# Reading a nanobody interface on Halarchaeum superoxide dismutase

The nanobody covers a largely helical surface of superoxide dismutase from Halarchaeum, where tryptophan, tyrosine and histidine rings lie near a glutamate.

Target sequence: MEEIHMTDYELPPLPYDYDALEPSISEQVLNWHHDTHHQGYVNGWNSAEETLEEAREEGDFSDSAGAIRNVTHNGSGHVLHTLFWESMSPNGGDEPAGALAARIQEDFGSYEAWKGEFEAAASAAGGWALLVYDTHSNQLRNLVVDKHDQGALWGAQPILALDVWEHSYYYDYGPARGDFIDAFFDVVDWETPADRYEEAVARFE

Starting nanobody: DVQLQASGGGSVQAGGSLRLSCVASQNLSRFYLLGWYRQVPGSQRERVALIMADKTYYAGSVEGRFTISRDNAKNSIYLQMNNLKPEDSAVYYCRAEDIYDYWGQGTQVTVSS

Predicted starting complex, target first:
């Protein structure tokens, strides 16, 4: 490789101030979850890429499978947390509008039906509930994701992400995950998800 | 890369006490979440007690009877279990979380009537 090809992944800034999602998510949780936890995934991804690059340069692939698994784990952790921050806004809490709202109505029957199904997913998940655009069936879907690198539907384009790992809610809500899920809908952002939906559909078609 | 070694299980009569220990191979300050979970065969693993930053949390079924604690100098997490009931019989697993989940191998607690 004759040019600089290494991408140093970086922690994207939050789209809002650290206290902007109060009372739904405390400033304490947002500081830790973004600045320490999400940063950890970024660092882990960069470290795994360095390991793979060194292996290619030296021709020694004995540790490469482990590093490849770390790319998936840490890369997915970074991607999902980025989506999570972008799924919320201090000005959120409304229902979707425009094309995404129409598609939710079409694919789920109503916003209420979509939300009920999404809440069931969030209640059951070990890690994440996602709203995705599924390119295989050309429709919206809710997914239950039990780990950062498990539960994916290959080719699905994420639209909305809710992190239900215990570190997301337990500090603020204790065992009451349902209260956290309700509070998420007080801050849910539909502008960015609508943009993601339109981009995903445009790329598919 | 992180190893958790759980110990302290055993058999005890109802009303008795046990103290579980979990030794980590790394400094505990690294982890945001430390905890104890339990599982009986055929059931999902159940949260028992957590330490999260400056707070502790307990399952309702054990509150007032169990105490989670940590000793950073010994890289150890403890679960003091008092007034044990037959319903507390399970394999107990310690957990530590940073960007990965680490679990101990488990220690059996058996409480007889």
């Amino acid at each position: 490789m004759e040019e600089i090809h290494m991408t140093d992944y970086e922690l994207p800034p939050l789209p809002y101030d650290y206290d902007a999602l109060e009372p739904s998510i405390s400033e304490q949780v947002l500081n830790w979850h973004h600045d320490t936890h999400h940063q950890g995934y970024v660092n882990g991804w960069n470290s795994a890429e360095e390991t793979l690059e060194e292996a290619r340069e030296e021709g020694d692939f004995s540790d490469s499978a482990g590093a490849i698994r770390n790319v998936t784990h840490n890369g997915s952790g970074h991607v999902l947390h980025t989506l999570f921050w972008e799924s919320m806004s201090p000005n959120g809490g409304d229902e979707p509008a425009g094309a995404l709202a129409a598609r939710i109505q079409e694919d789920f029957g109503s916003y209420e039906a979509w939300k009920g199904e999404f809440e069931a997913a969030a209640s059951a998940a070990g890690g994440w509930a996602l709203l995705v655009y599924d390119t295989h069936s050309n429709q919206l879907r809710n997914l239950v994701v039990d780990k950062h690198d498990q539960g994916a539907l290959w080719g699905a384009q994420p639209i909305l992400a809710l992190d239900v790992w215990e570190h997301s809610y337990y500090y603020d809500y204790g065992p009451a995950r349902g209260d956290f899920i309700d509070a998420f809908f007080d801050v849910v952002d539909w502008e960015t998800p609508a943009d993601r939906y339109e981009e995903a559909v445009a790329r598919f078609e | 890369d992180v190893q958790l070694q759980a110990s302290g299980g055993g058999s005890v009569q109802a009303g008795g006490s046990l103290r579980l220990s979990c030794v980590a191979s790394q400094n505990l300050s690294r982890f945001y979440l430390l905890g104890w979970y339990r599982q009986v065969p055929g059931s999902q693993r159940e949260r028992v007690a957590l330490i999260m930053a400056d707070k502790t949390y307990y399952a309702g079924s054990v509150e007032g009877r169990f105490t989670i604690s940590r000793d950073n100098a010994k890289n150890s997490i403890y679960l003091q279990m008092n007034n044990l009931k037959p319903e507390d019989s399970a394999v107990y697993y310690c957990r530590a979380e940073d960007i990965y989940d680490y679990w101990g191998q488990g220690t059996q607690v058996t409480v007889s009537s």

Every structure and effect here is computed by a predictive model, and none is measured. Numbering is sequential along each chain, not by an antibody scheme.

Initially, the binder's CDR1 loop meets target Trp32 and His167, CDR2 lies against Tyr170 and Tyr171, and CDR3 reaches Tyr41 and His73. Each mutant is made from and compared with the baseline, the best binder so far.

## The aromatic surface and the CDR3 tip

What does p.Tyr32Phe + p.Tyr57Trp do? Binder Tyr32 rests on target Trp32 and His167, while Tyr57 touches target Tyr170, Tyr171 and Gly174 and hydrogen-bonds to both tyrosines' backbones. Predicted affinity increases, and this becomes the baseline. Phe32 adds target Tyr171, and Trp57 lies against target Tyr170 and Pro175 without those bonds. Nonpolar packing may repay the loss, though neither mutation can claim the credit alone.

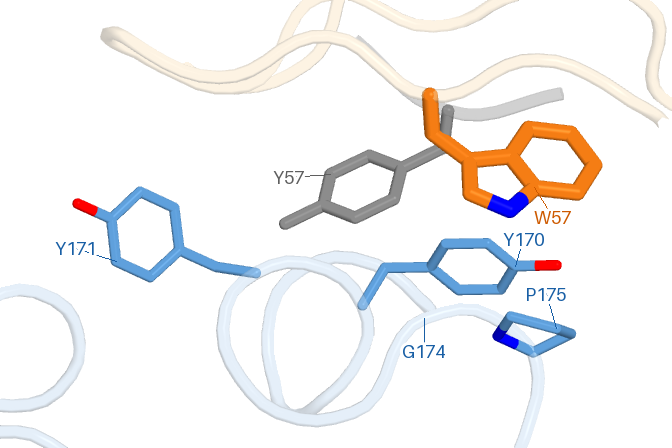
Binder p.Tyr57Trp, old side chain gray and new orange, with target Tyr170, Tyr171, Gly174 and Pro175 in blue. In every panel, a dashed line is a polar contact in that particular model; the text follows the consensus of the predictions, so the two can differ.

How about p.Ala53Gly + p.Ile99Gly? Binder Ala53 has no steady partner; Ile99 sits on target Gly40 and Tyr41, its backbone bonding to Tyr41 and His73. The pair is predicted to weaken binding. Gly99 loses the packing and bonds to target Tyr41 and His148. Two glycines may also make the loops costlier to order.

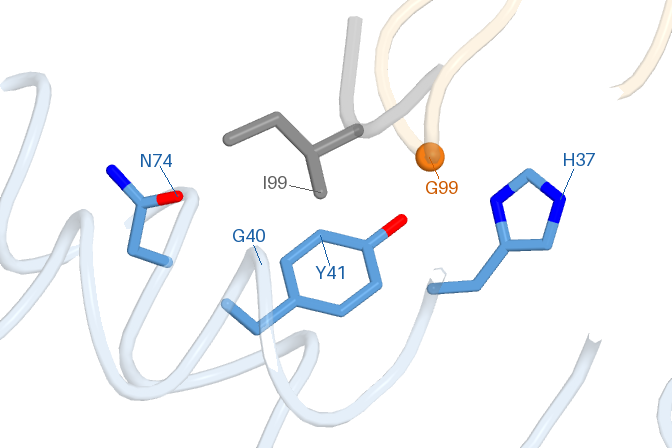
Binder p.Ile99Gly beside target His37, Gly40, Tyr41 and Asn74.

Binder Arg95 forms a salt bridge with target Glu166. What follows from p.Arg95Val + p.Ile99Leu? Predicted affinity decreases sharply. Leu99 keeps isoleucine's contacts, whereas Val95 makes no lasting contact, so the missing bridge is the likelier cause.

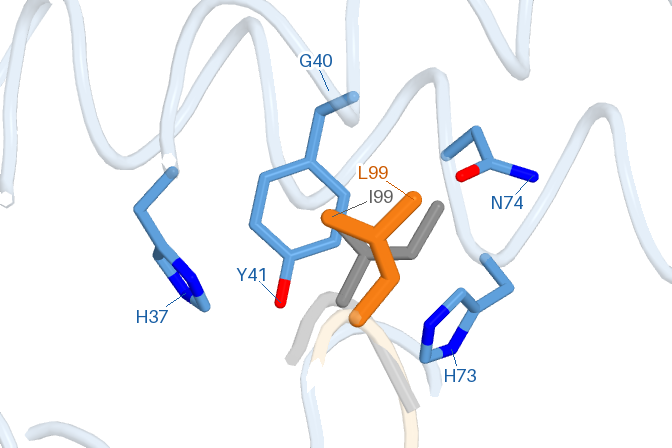
Binder p.Ile99Leu with target Gly40, Tyr41 and His73.

Binder Tyr100 leans on target His73 and hydrogen-bonds to Asn70 and Asn74. How does p.Phe32Tyr + p.Tyr100Ser fare? Predicted affinity is lower. Tyr32 retains only target Trp32, and Ser100 bonds only to target His73. Serine probably lacks the reach to replace the ring.

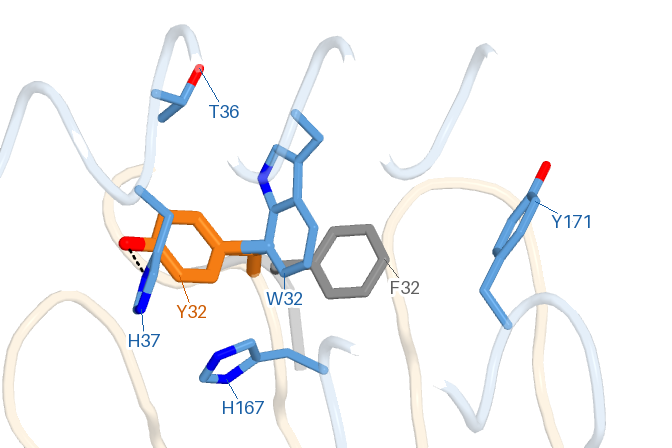
Binder p.Phe32Tyr among target Trp32, His167 and Tyr171.

And p.Trp57Tyr + p.Tyr100Asp, which replaces that same tyrosine and the indole on target Tyr170 and Pro175? Predicted affinity decreases. Tyr57 regains a bond to target Tyr171's backbone but misses Pro175, and Asp100 bonds to target His73, which the binder's Ile99 backbone releases. Reduced aromatic surface at either site could be responsible.

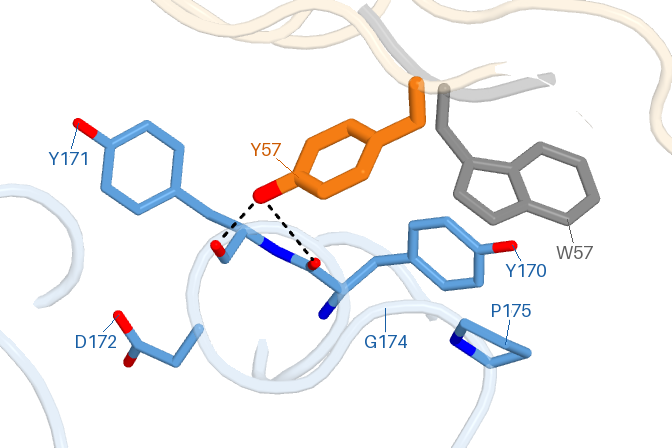
Binder p.Trp57Tyr near target Tyr170, Tyr171 and Pro175.

What about p.Phe32Tyr + p.Ile99Thr, adding hydroxyls where the binder meets target Trp32 and Tyr41? Predicted affinity is about unchanged, and the baseline stays. Tyr32 loses target Tyr171, while Thr99 preserves isoleucine's contacts. This suggests that serine was the costlier partner in the earlier Tyr32 mutant.

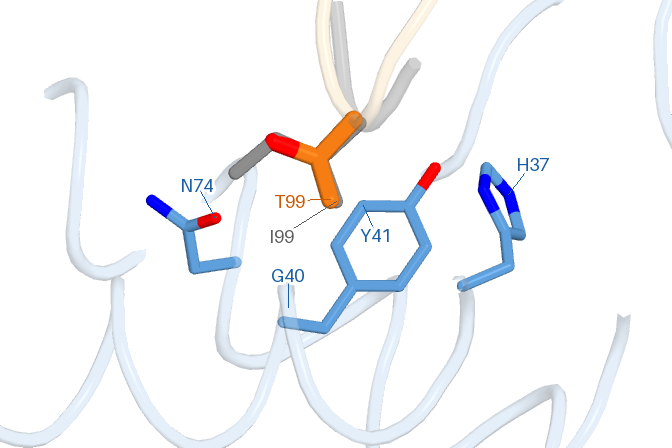
Binder p.Ile99Thr facing target Gly40 and Tyr41.

## Polar contacts across the three loops

Binder Asp54 hydrogen-bonds to target Tyr171, a ring that binder Phe32 also touches. What comes of p.Phe32His + p.Asp54Leu? Predicted affinity is much lower. His32 keeps target Trp32 and bonds to His37, but leaves His167 and Tyr171; Leu54 finds no stable partner. A looser hold on Tyr171 is a plausible reason.

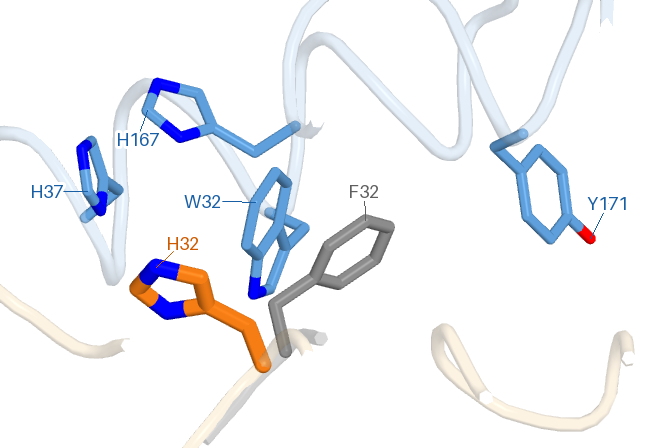
Binder p.Phe32His amid target Trp32, His37, His167 and Tyr171.

Binder Asp98 only grazes target His37 and Tyr41, next to Ile99's seat on target Gly40 and Tyr41. Does p.Asp98Gly + p.Ile99Leu matter? It is predicted to weaken binding. The contacts are essentially the same and do not explain why.

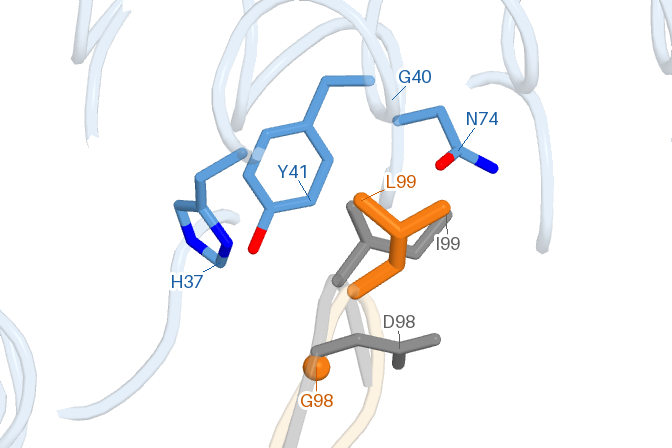
Binder p.Asp98Gly + p.Ile99Leu by target His37, Gly40 and Tyr41.

What happens with p.Arg95Tyr + p.Tyr100His, replacing the partners of target Glu166 and of Asn70, His73 and Asn74? Predicted affinity decreases. Tyr95 has no steady contact, His100 holds only target His73, and binder Tyr37 loses its bond to Glu166. A new salt bridge from binder Asp101 to target Lys147 apparently cannot compensate.

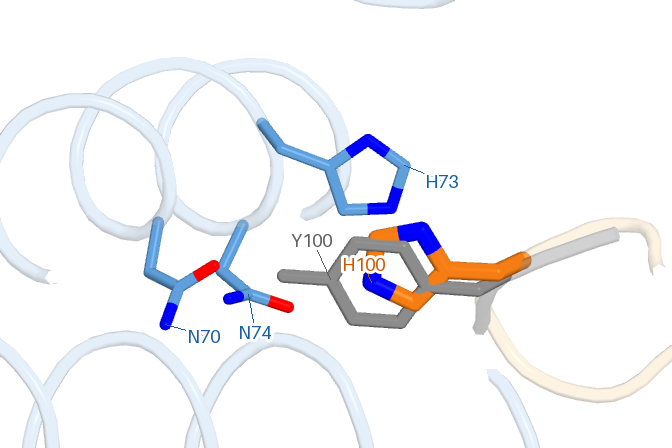
Binder p.Tyr100His alongside target Asn70, His73 and Asn74.

Binder Leu33 touches target Glu166, and Lys55 lies along target Tyr171, bonding to its backbone. Where does p.Leu33His + p.Lys55Tyr lead? It is predicted to weaken binding greatly. The binder cannot be placed with confidence, so poor fit of the new rings is only a guess.

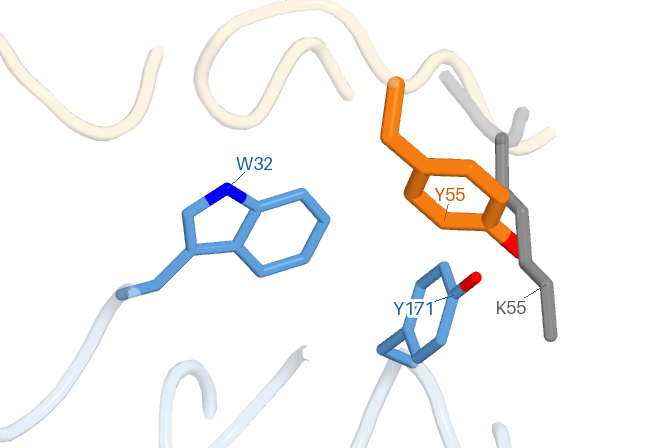
Binder p.Lys55Tyr with target Trp32 and Tyr171.

How does CDR2 take p.Asp54Leu + p.Trp57Met, at the carboxylate on target Tyr171 and the indole on Tyr170 and Pro175? Predicted affinity is far lower, and no reliable pose emerges. Both Leu54 mutants fare very badly, which points toward Asp54 without isolating it.

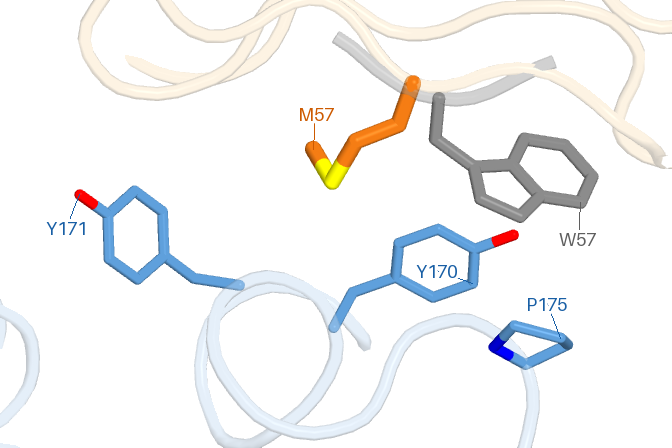
Binder p.Trp57Met with target Tyr170, Tyr171 and Pro175.

Binder Glu97 hydrogen-bonds to target His167. What if it changes along with the isoleucine on target Tyr41, in p.Glu97Ile + p.Ile99Gln? Predicted affinity holds roughly level, leaving the baseline in place. Ile97 merely brushes the target, Gln99 keeps isoleucine's contacts, and binder Asp98 gains a backbone bond to target His37, perhaps offsetting the loss. Position 99 may accept varied side chains because it bonds through its backbone.

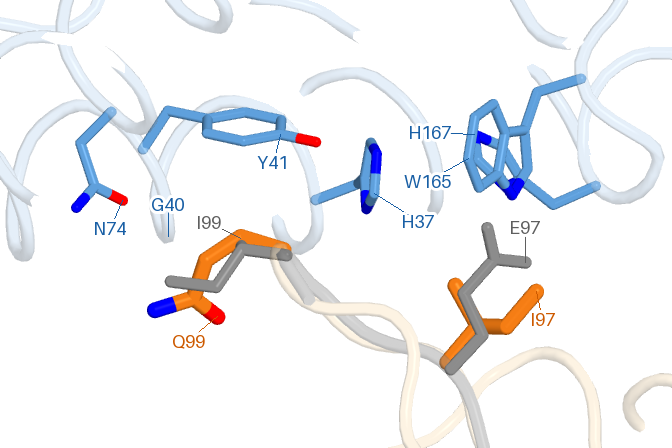
Binder p.Glu97Ile + p.Ile99Gln near target His37, Tyr41, Trp165 and His167.

## Side chains around target Tyr170, Tyr41 and Trp32

Binder Leu50 and Trp57 both press against target Tyr170. What is the effect of p.Leu50Met + p.Trp57Val? Predicted affinity is lower. Both replacements still reach Tyr170, but Val57 misses target Pro175, and binder Arg47 and Met52 lose contacts with Tyr170. Valine may be too small to cover this patch.

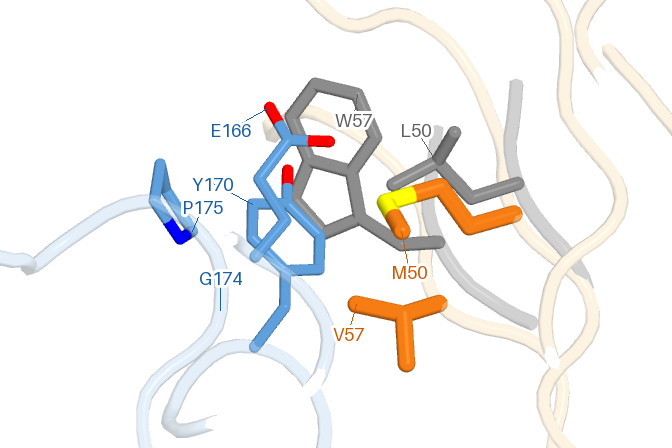
Binder p.Leu50Met + p.Trp57Val beside target Glu166, Tyr170 and Pro175.

Binder Ser29 has no regular target contact, while Ile99 still rests on target Gly40 and Tyr41. What should we expect of p.Ser29Phe + p.Ile99Gly? Predicted affinity increases greatly, giving a new baseline in a shifted pose. Gly99's backbone bonds to target His148 and His167. Binder Phe31 and Met52 gain target Trp32, and binder Leu33 gains target Tyr170. Meanwhile, binder Phe32 leaves target Trp32 and His167, and binder Tyr37 releases target Glu166.

Glycine may let the loop settle differently, yet it accompanies lower predicted affinity when paired with p.Ala53Gly, so context seems to matter. Phe29 makes no steady target contact, leaving its role unexplained.

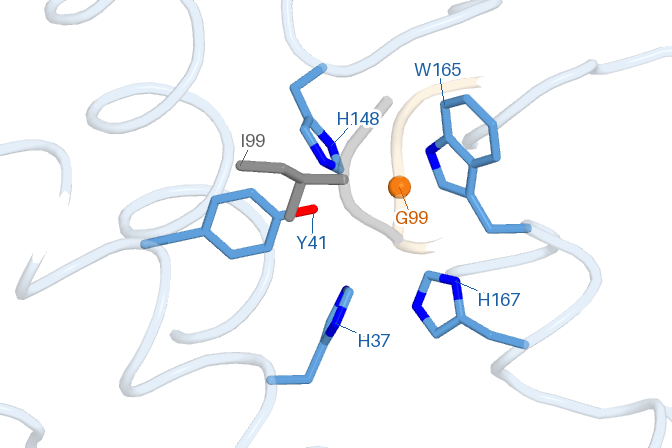
Binder p.Ile99Gly near target His148, Trp165 and His167, with the old binder laid onto the new pose.

Binder Ala53 now touches target Trp32, and Gly99 bonds to target His148 and His167. What does p.Ala53Leu + p.Gly99Thr bring? Predicted affinity decreases. Leu53 reaches target Gln28, Trp32 and Tyr171, but Thr99 sits on target Gly40 and Tyr41, and the pose shifts, undoing the recent gains of binder Phe31, Leu33 and Met52. Added bulk at either position may favor the earlier arrangement.

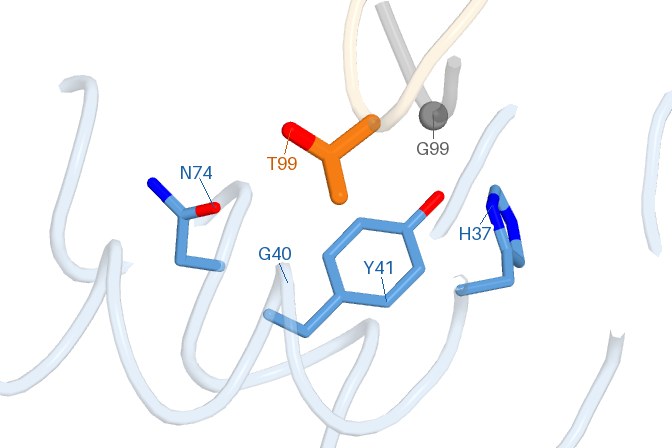
Binder p.Gly99Thr near target Gly40 and Tyr41, with the old binder laid onto the new pose.

## The interface as a whole

The best design carries p.Ser29Phe + p.Tyr32Phe + p.Tyr57Trp + p.Ile99Gly. Its interface is confidently modelled, and its predicted affinity is far higher than the starting nanobody's.

Final sequence: DVQLQASGGGSVQAGGSLRLSCVASQNLFRFFLLGWYRQVPGSQRERVALIMADKTWYAGSVEGRFTISRDNAKNSIYLQMNNLKPEDSAVYYCRAEDGYDYWGQGTQVTVSS

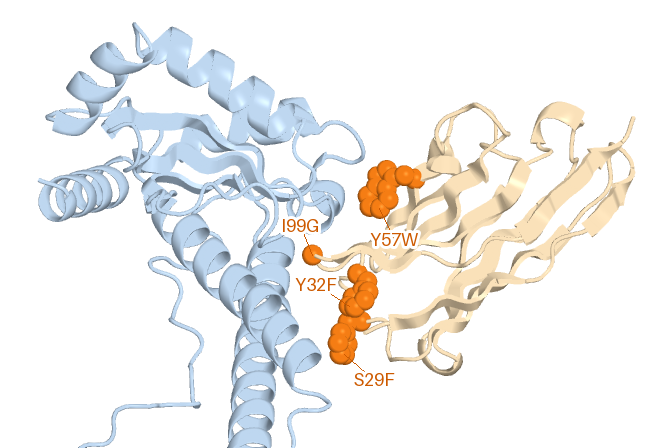
The final complex, target pale blue and binder pale orange, with side chains that differ from the start as orange spheres.

What, then, does this target want? The predictions favor nonpolar cover for its rings: binder Phe31, Met52 and a small Ala53 on target Trp32, and binder Leu33, Leu50 and a broad Trp57 on target Tyr170. They also favor binder Arg95's positive charge opposite target Glu166, hydrogen bonds from binder Asp54 and Lys55 to target Tyr171, and binder Tyr100's ring against target His73.

In CDR3, they favor backbone bonds from Asp98 to target His37 and Tyr41, and from Gly99 to target His148 and His167, with that glycine accompanied by binder Phe29. They argue against uncharged replacements at binder position 95, leucine at 54, smaller side chains at 57 or 100, and His33 together with Tyr55. Because every mutant carries two mutations, each single-position preference remains an inference.